Editing a minibinder against a Haloquadratum walsbyi ACT domain protein

Target sequence: MSLAAETRAAARAHPWLVTALRADIINYRAAASFLDLEGDIDSVARALRRFGDSLNKFTTVGESDIPIRMHHGVDIVSDTHDMVQKQGEASVDILLRLNSEFIITADGQLSAIIVDTVPDMTISGFTTAIERVQMEDINIKAAGTLQDMFIVIVPRRKGASALRSVEAALTVIPTS

Starting binder: GLPDLAYRHANIAAGLRFILRSLQRRYAEESAAMSDDERRLLLEVIENGREKVARLRRREARERQ

This is the structural model for those sequences.
Amino acid sequence: MSLAAETRAAARAHPWLVTALRADIINYRAAASFLDLEGDIDSVARALRRFGDSLNKFTTVGESDIPIRMHHGVDIVSDTHDMVQKQGEASVDILLRLNSEFIITADGQLSAIIVDTVPDMTISGFTTAIERVQMEDINIKAAGTLQDMFIVIVPRRKGASALRSVEAALTVIPTS
Amino acid sequence: GLPDLAYRHANIAAGLRFILRSLQRRYAEESAAMSDDERRLLLEVIENGREKVARLRRREARERQ
Repeated sequence: MSLAAETRAAARAHPWLVTALRADIINYRAAASFLDLEGDIDSVARALRRFGDSLNKFTTVGESDIPIRMHHGVDIVSDTHDMVQKQGEASVDILLRLNSEFIITADGQLSAIIVDTVPDMTISGFTTAIERVQMEDINIKAAGTLQDMFIVIVPRRKGASALRSVEAALTVIPTS
Repeated sequence: GLPDLAYRHANIAAGLRFILRSLQRRYAEESAAMSDDERRLLLEVIENGREKVARLRRREARERQ
């Protein structure tokens, strides 16, 4: 295994180190010393620099081009039988389905934040948004992404705070 | 234009501040289990991040003139 390959593998074992490389806020020689690989420190530091240069950098996404919607009052229904009963009530739409799990528009105790993403940014936007919402100590009840959209389900009282966190997350995301 | 560049610097600085909050939280929650070398490196990364935020804010201010 080459020194470059060993260096990348060692750095990836510390996700915060990869984040620091991507953000360009690390001292390469200090990081090389920390990894404590066989080889001289200058060679490992050069390999770390090349690895960091190969990583996608953080960038901005235009705020005006990201549609974000919030649905107050959503519910999770875990049984098809219960779903049929709920659909008999007016104004029930399905926002997301996984097997027999449904997220529906109802006067429930949850809120949904729905984002129609910029192409090729869906996964990066989703993971950034999830992390940002969690950093605000908002309990995420459910979340999912498919194609060019993602959805985050939070307690109803936390909907506005979660919306603001998602908006902030989408201003700066790692590019793919 | 110059206003566009200031906007980009402000957004990058805001994102970097979020990353710093995440790193600081990791240190606060996990530092007891870290080696001395890991703690030292992570603290240096946090300080480097703070300095980078300060540089971006200064560039933003100059570009808004």

All structures and changes in binding described here are computed predictions, not measurements.

Round 1. What follows from changing the binder's arginine 8 to phenylalanine, phenylalanine 18 to glutamine and asparagine 48 to aspartate? Arg8 grazes target Thr60, Phe18 rests against target Glu131, Arg132 and Met135, and Asn48 hydrogen-bonds to the backbone of target Ile25. Prediction: A large loss is computed, with no reliable pose, so the starting binder remains the parent sequence. Losing aromatic packing and a hydrogen-bond donor may both contribute.

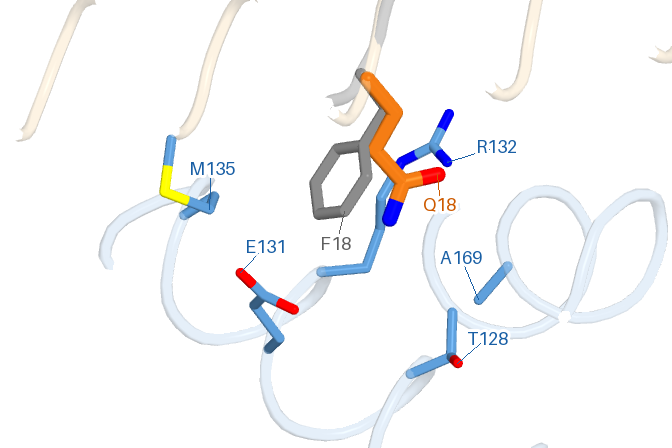
Phenylalanine 18 to glutamine on the parent pose, with the old side chain gray, the new orange, and target residues including Glu131, Arg132 and Met135 blue. Only one of the repeated predictions is pictured each time, with dashes for its possible hydrogen bonds; the text counts only contacts that most of the models share.

Round 2. How does the binder fare with glycine 15 to isoleucine, arginine 26 to valine and valine 45 to threonine? Gly15 skims target Val172, Arg26 meets target Trp16, and Val45 contacts target Ala20, Ile25 and Ile26. Prediction: The set is computed to be favorable and enters the parent sequence. Ile15 reaches target Phe58, Val26 keeps Trp16, and Thr45 touches Trp16, Ile25 and Ile26. Binder Glu38 gains a hydrogen bond to target His14. Added nonpolar packing may outweigh the polar contacts lost by binder Arg21 and Ser22.

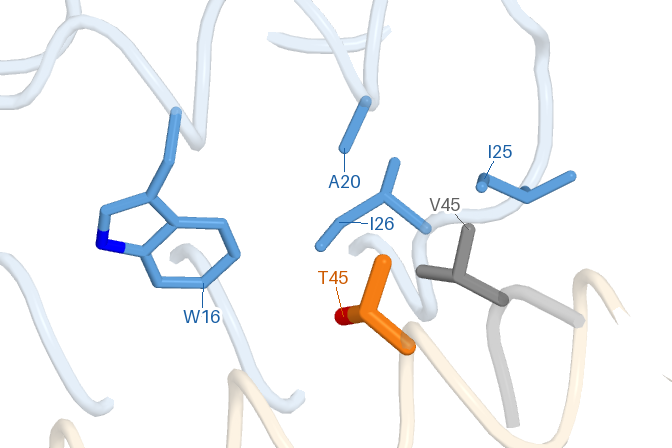
Valine 45 to threonine, beside target Trp16, Ile25 and Ile26.

Round 3. What about arginine 8 to glutamate, phenylalanine 18 to methionine and glycine 49 to methionine? Arg8 has no stable partner, Phe18 contacts target Arg132 and Met135, and Gly49 brushes target Ile25. Prediction: Binding is much less likely, by the model. Met18 meets target Glu131 and Met135, and Met49 lies against Ile25, but a flexible chain may replace the ring at 18 poorly.

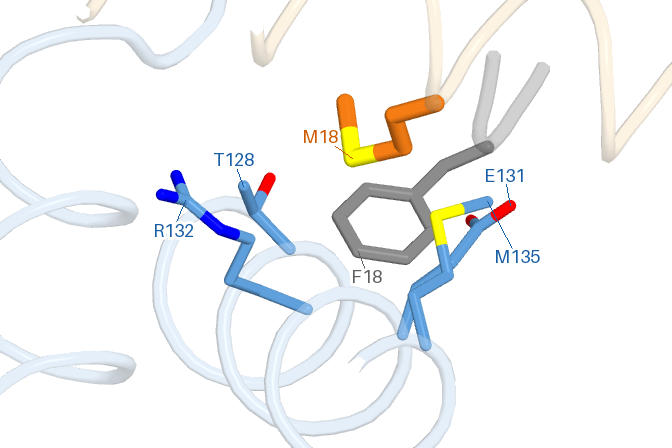
Phenylalanine 18 to methionine, near target Glu131, Arg132 and Met135.

Round 4. What comes of tyrosine 7 to threonine, leucine 42 to methionine and lysine 52 to proline? Tyr7 grazes target Thr171, Leu42 contacts target Trp16, and Lys52 hydrogen-bonds to the backbone of target Ala23. Prediction: The edits are predicted to be strongly deleterious. Met42 keeps Trp16, but Thr7 and Pro52 lack partners, and binder Asn48 releases target Ile25. Proline probably distorts the second helix.

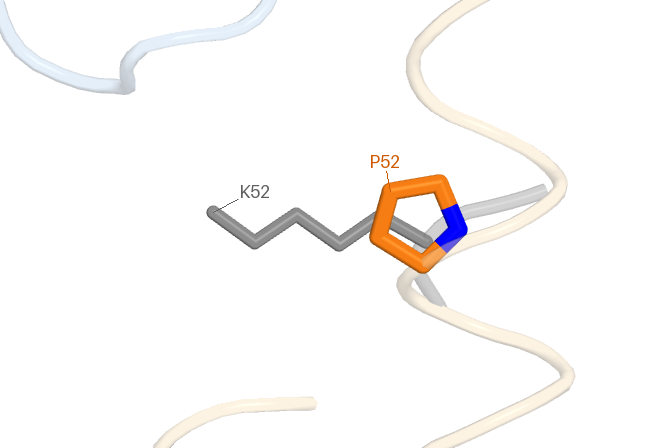
Lysine 52 to proline, with the parent laid onto the variant's pose.

Round 5. Do glutamate 38 to tryptophan, leucine 41 to tyrosine and leucine 42 to valine help or hurt? All three original residues contact target Trp16. Glu38 hydrogen-bonds to it and to target His14, while Leu41 also meets target Ile26, Ala30, Ala31 and Phe34. Prediction: There is a large predicted loss, and no dependable pose. The bigger rings may crowd this patch.

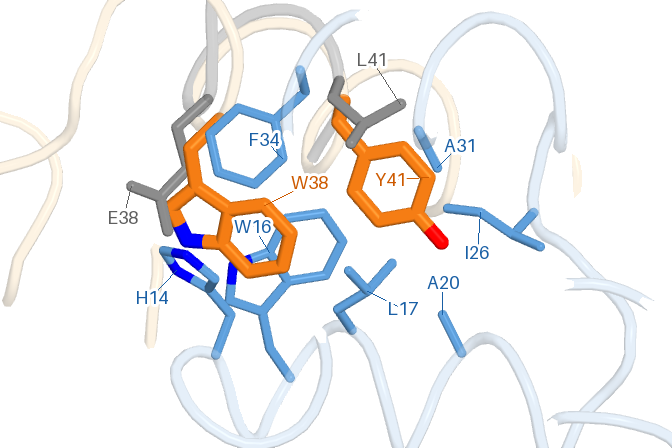
Leucine 41 to tyrosine and glutamate 38 to tryptophan on the parent pose, near target Trp16 and Phe34.

Round 6. What happens with methionine 34 to leucine, glycine 49 to asparagine and lysine 52 to tyrosine? Met34, in the loop, skims target Trp16, Gly49 brushes target Ile25, and Lys52 bonds to the backbone of target Ala23. Prediction: The combination is computed to be very unfavorable, leaving the placement uncertain. Bulk beside the target's Ile25 loop may fit poorly.

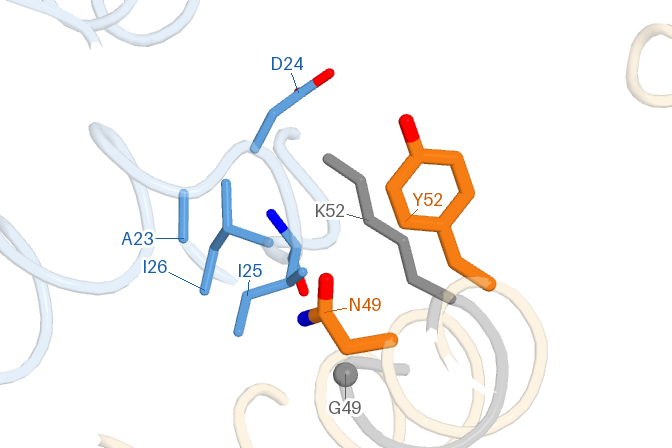
Lysine 52 to tyrosine and glycine 49 to asparagine on the parent pose, near target Ala23, Asp24 and Ile25.

Round 7. How do aspartate 37 to tryptophan, glutamate 38 to threonine and leucine 41 to methionine fare? Asp37 grazes target Phe34, while Glu38 and Leu41 lie against both it and target Trp16. Prediction: The model finds binding far less likely and settles on no pose. Threonine may be too short for Glu38's hydrogen bonds.

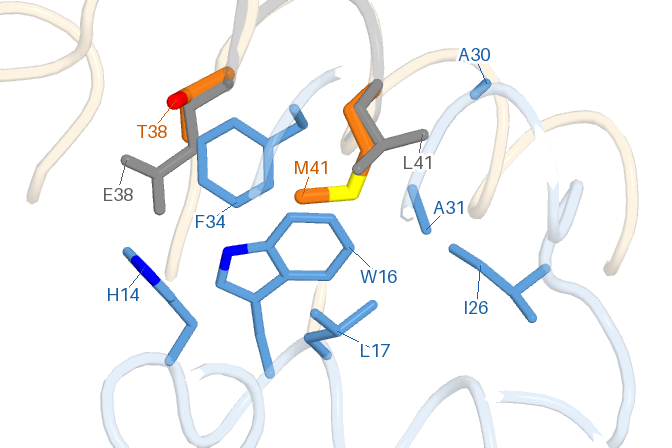
Leucine 41 to methionine and glutamate 38 to threonine on the parent pose, near target His14, Trp16 and Phe34.

Round 8. What about isoleucine 15 to glycine, phenylalanine 18 to arginine and glutamate 38 to aspartate? Ile15 contacts target Phe58, Phe18 meets target Arg132 and Met135, and Glu38 bonds to target His14 and Trp16. Prediction: A large predicted loss follows. Gly15 and Arg18 make no lasting contact, and Asp38 keeps only target Phe34, suggesting that charge cannot substitute for reach at 38.

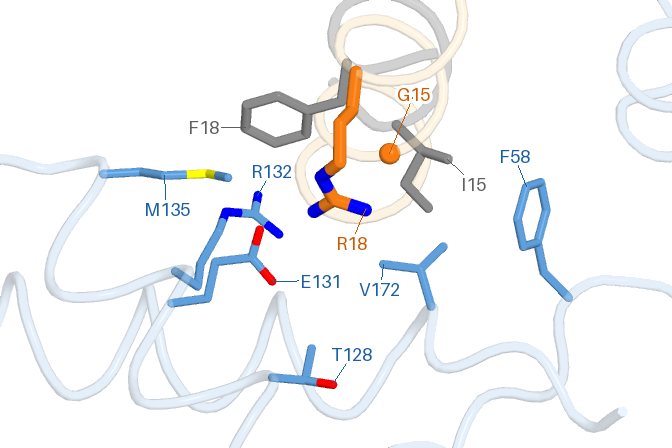
Phenylalanine 18 to arginine and isoleucine 15 to glycine, near target Phe58, Arg132 and Met135.

Round 9. What results from arginine 8 to tyrosine, isoleucine 19 to histidine and threonine 45 to tyrosine? Arg8 is unengaged, Ile19 contacts target Ala23 and Phe58, and Thr45 meets target Trp16, Ile25 and Ile26. Prediction: This is predicted to be highly deleterious. The binder shifts, putting His19 against target Arg69 and Tyr45 against target Leu163, Arg164 and Glu167. The original site probably lacks room for these rings.

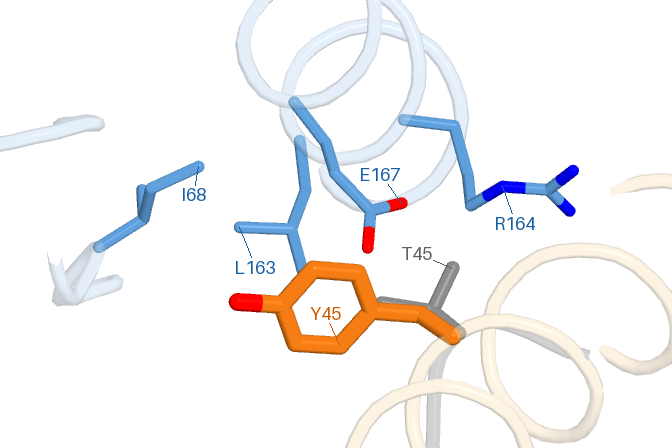
Threonine 45 to tyrosine near target Leu163, Arg164 and Glu167, with the parent laid onto the variant's pose.

Round 10. How does the binder respond to arginine 8 to phenylalanine, isoleucine 12 to methionine and glutamate 38 to leucine? Arg8 lacks a partner, Ile12 contacts target Ile173, and Glu38 bonds to target His14 and Trp16. Prediction: By the model, it is much less likely to bind. Phe8 grazes target Val172 and Met12 meets target Phe58. Leu38 still lies against target Trp16 and Phe34 but cannot form the hydrogen bonds, a plausible cost.

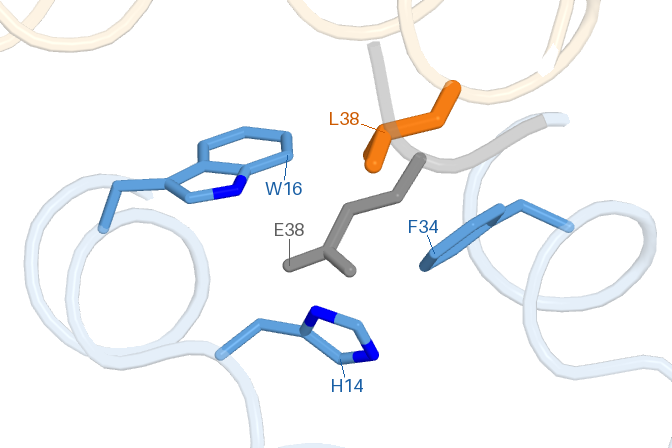
Glutamate 38 to leucine, beside target His14, Trp16 and Phe34.

Round 11. What follows tyrosine 7 to phenylalanine, leucine 20 to alanine and leucine 42 to tyrosine? Tyr7 and Leu20 lightly touch target Thr171 and Ile25, respectively, and Leu42 contacts target Trp16. Prediction: The edits are computed to be strongly unfavorable, although binder Lys52 gains a salt bridge to target Asp24. Tyr42 keeps Trp16 but may displace its neighbors: binder Leu23 and Val26 lose that ring, and Glu38 loses target His14.

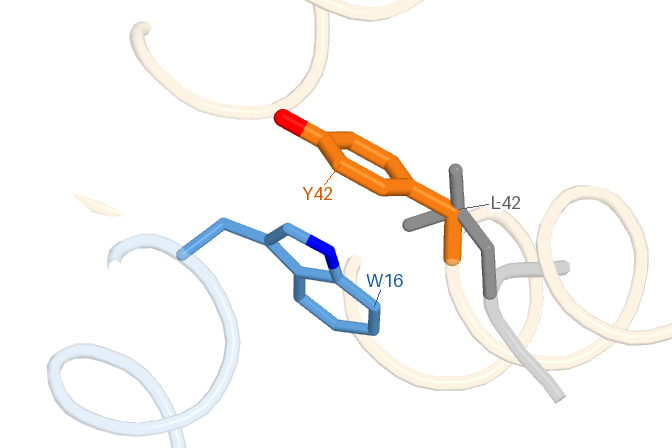
Leucine 42 to tyrosine, beside target Trp16.

Round 12. Do glutamate 38 to asparagine, glutamate 44 to arginine and lysine 52 to leucine help or hurt? Glu38 hydrogen-bonds to target His14 and Trp16, Glu44 to target Asn27, and Lys52 to target Ala23. Prediction: The predicted loss is large, with no trustworthy pose. Polar anchors along the second helix are probably disrupted together.

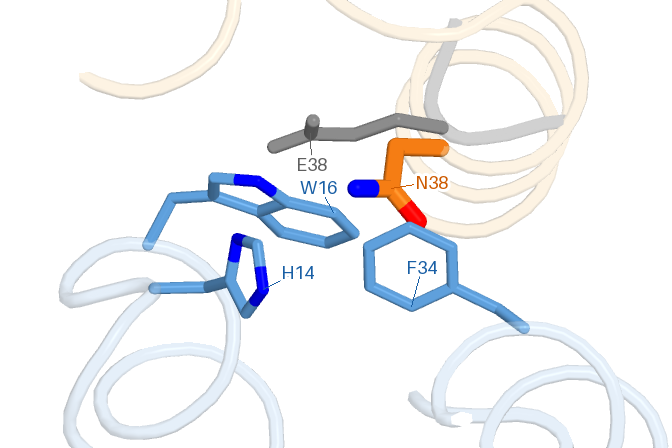
Glutamate 38 to asparagine on the parent pose, near target His14, Trp16 and Phe34.

Round 13. What about alanine 14 to isoleucine, glutamate 38 to aspartate and asparagine 48 to phenylalanine? Ala14 skims target Arg132, Glu38 bonds to target His14 and Trp16, and Asn48 to the backbone of target Ile25. Prediction: The set is predicted to be severely deleterious, and its pose is unresolved. Aspartate may fall short, and a phenyl ring cannot replace the amide's hydrogen bond.

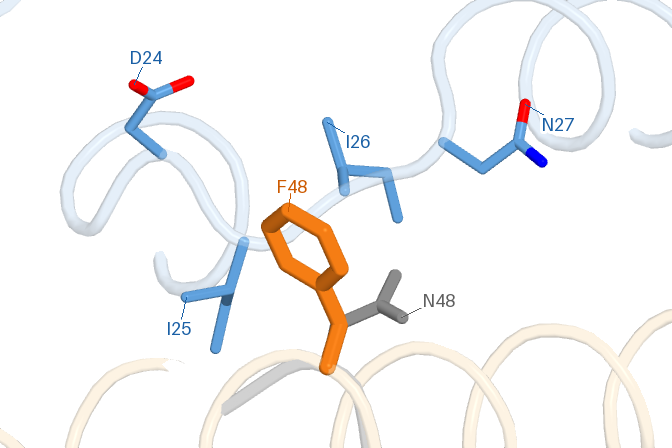
Asparagine 48 to phenylalanine on the parent pose, near target Asp24, Ile25 and Asn27.

Round 14. What comes of asparagine 11 to arginine, isoleucine 19 to valine and serine 22 to arginine? Asn11 brushes target Arg132, Thr171 and Ile173, Ile19 contacts target Ala23 and Phe58, and Ser22 has no stable partner. Prediction: A predicted gain carries all three into the parent sequence. Arg11 forms a salt bridge with target Glu63, Val19 keeps both contacts, and Arg22 grazes target Thr19 and Phe58. Binder Lys52 moves its backbone bond to target Asp24. The new charge pair may help, though no edit is tested alone.

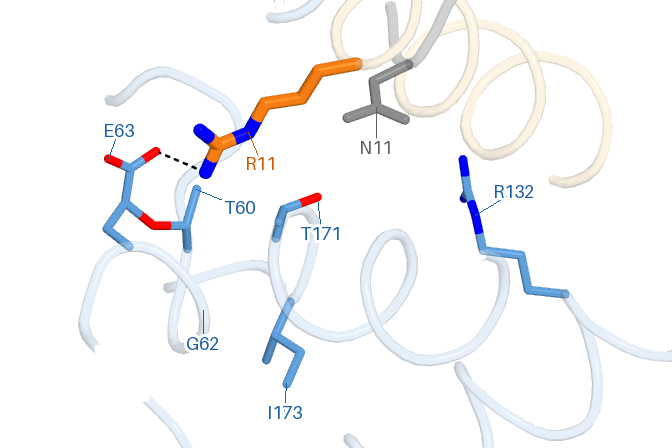
Asparagine 11 to arginine, near target Thr60, Glu63 and Arg132.

Round 15. How do tyrosine 7 to serine, arginine 11 to threonine and glutamate 38 to threonine fare? Tyr7 skims target Thr171, Arg11 pairs with target Glu63, and Glu38 bonds to target His14 and Trp16. Prediction: Binding becomes far less likely, by the model. Thr11 meets target Thr60, and Thr38 target Trp16 and Phe34, but this packing apparently cannot replace the polar links.

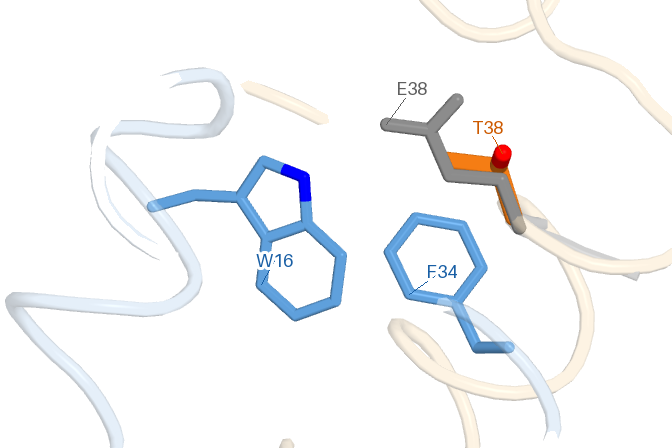
Glutamate 38 to threonine near target Trp16 and Phe34, with the parent laid onto the variant's pose.

Round 16. What happens with arginine 21 to threonine, leucine 41 to threonine and leucine 42 to methionine? Arg21 contacts target Met135, and both leucines sit in the target's Trp16 patch. Prediction: The result is computed to be unfavorable. Thr21 and Met42 keep their partners, but Thr41 loses target Ile26 and Ala31, probably underfilling the hydrophobic pocket.

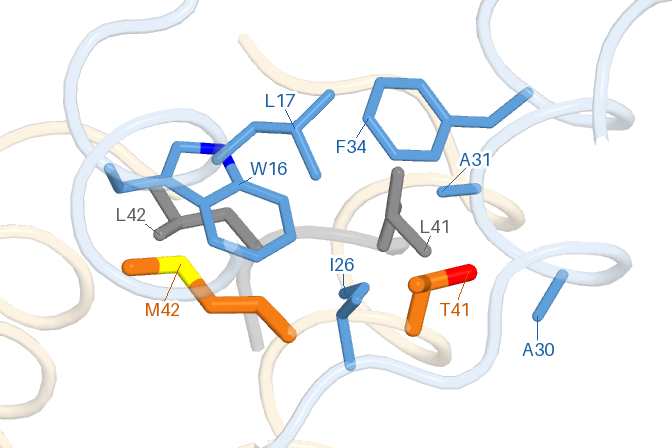
Leucine 41 to threonine and leucine 42 to methionine, near target Trp16, Ile26 and Phe34.

Round 17. What results from arginine 11 to leucine, arginine 21 to lysine and leucine 41 to histidine? Arg11 pairs with target Glu63, Arg21 meets target Met135, and Leu41 fills the pocket beside target Trp16. Prediction: A large loss is predicted, without a reliable pose. Removing the salt bridge and burying a polar ring could both contribute.

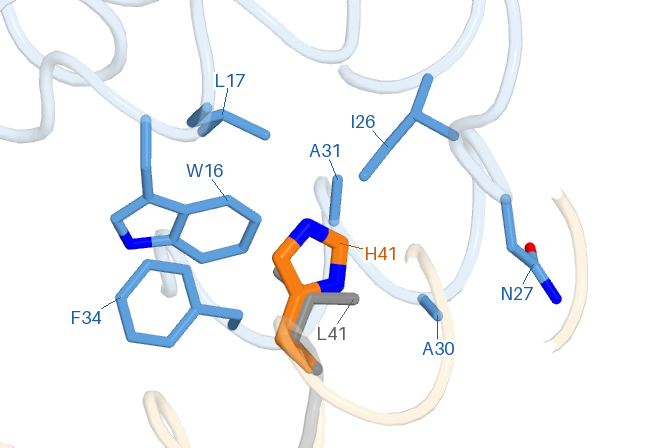
Leucine 41 to histidine on the parent pose, near target Trp16, Ile26 and Phe34.

Round 18. What about leucine 41 to isoleucine, threonine 45 to tyrosine and lysine 52 to histidine? Leu41 and Thr45 both contact target Trp16 and Ile26, while Lys52 makes a hydrogen bond and salt bridge with target Asp24. Prediction: The edits are predicted to be strongly deleterious, and no clear pose emerges. Tyrosine may again be too bulky, and histidine is shorter than lysine and mostly uncharged.

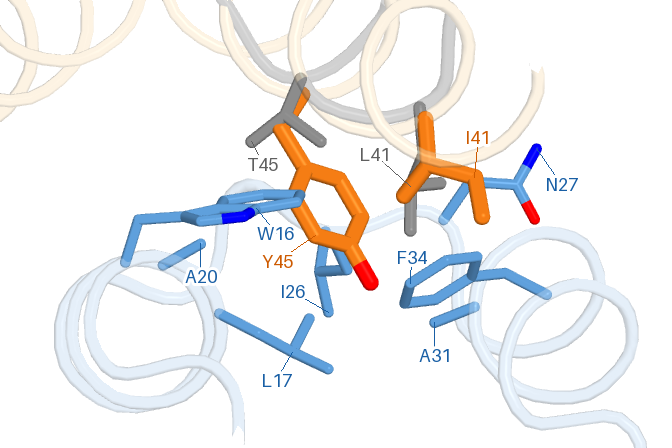
Leucine 41 to isoleucine and threonine 45 to tyrosine on the parent pose, near target Trp16, Ala20 and Ile26.

The best design combines the edits of rounds 2 and 14 and is, by the model, far more likely to bind than the starting binder.

Final sequence: GLPDLAYRHARIAAILRFVLRRLQRVYAEESAAMSDDERRLLLETIENGREKVARLRRREARERQ

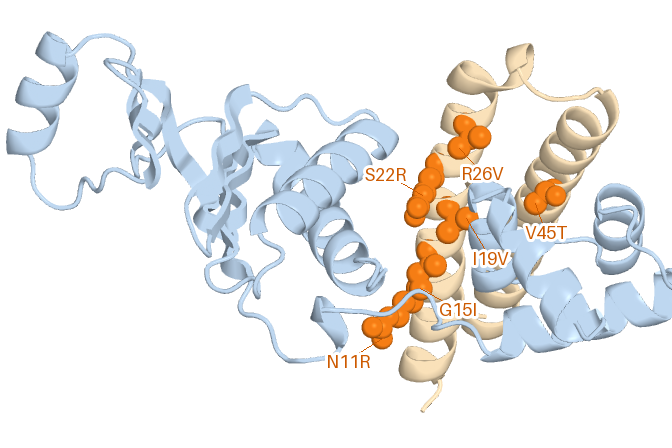
The final complex, with the target pale blue, the binder pale orange and side chains that differ from the start as orange spheres.

The predictions favor a binder that surrounds target Trp16 with aliphatic side chains: Leu23, Val26, Leu42 and pocket-filling Leu41, with a compact Thr45 alongside. On the first helix, they favor branched Ile15 and Val19 against target Phe58, and aromatic Phe18 against target Thr128 and Val172.

Around this core, they favor polar groups with the reach to meet their partners: Glu38 for target His14 and Trp16, Glu44 for target Asn27, and Asn48 for the backbone of target Ile25. Positive Arg11, Arg25 and Lys52 pair with target Glu63, Glu131 and Asp24, respectively.

They disfavor shortening binder Glu38 or removing its carboxylate, replacing Phe18, Leu41 or Lys52, and placing rings at 41, 42, 45 or 48. Because the edits come in groups, each preference for a single position remains an inference.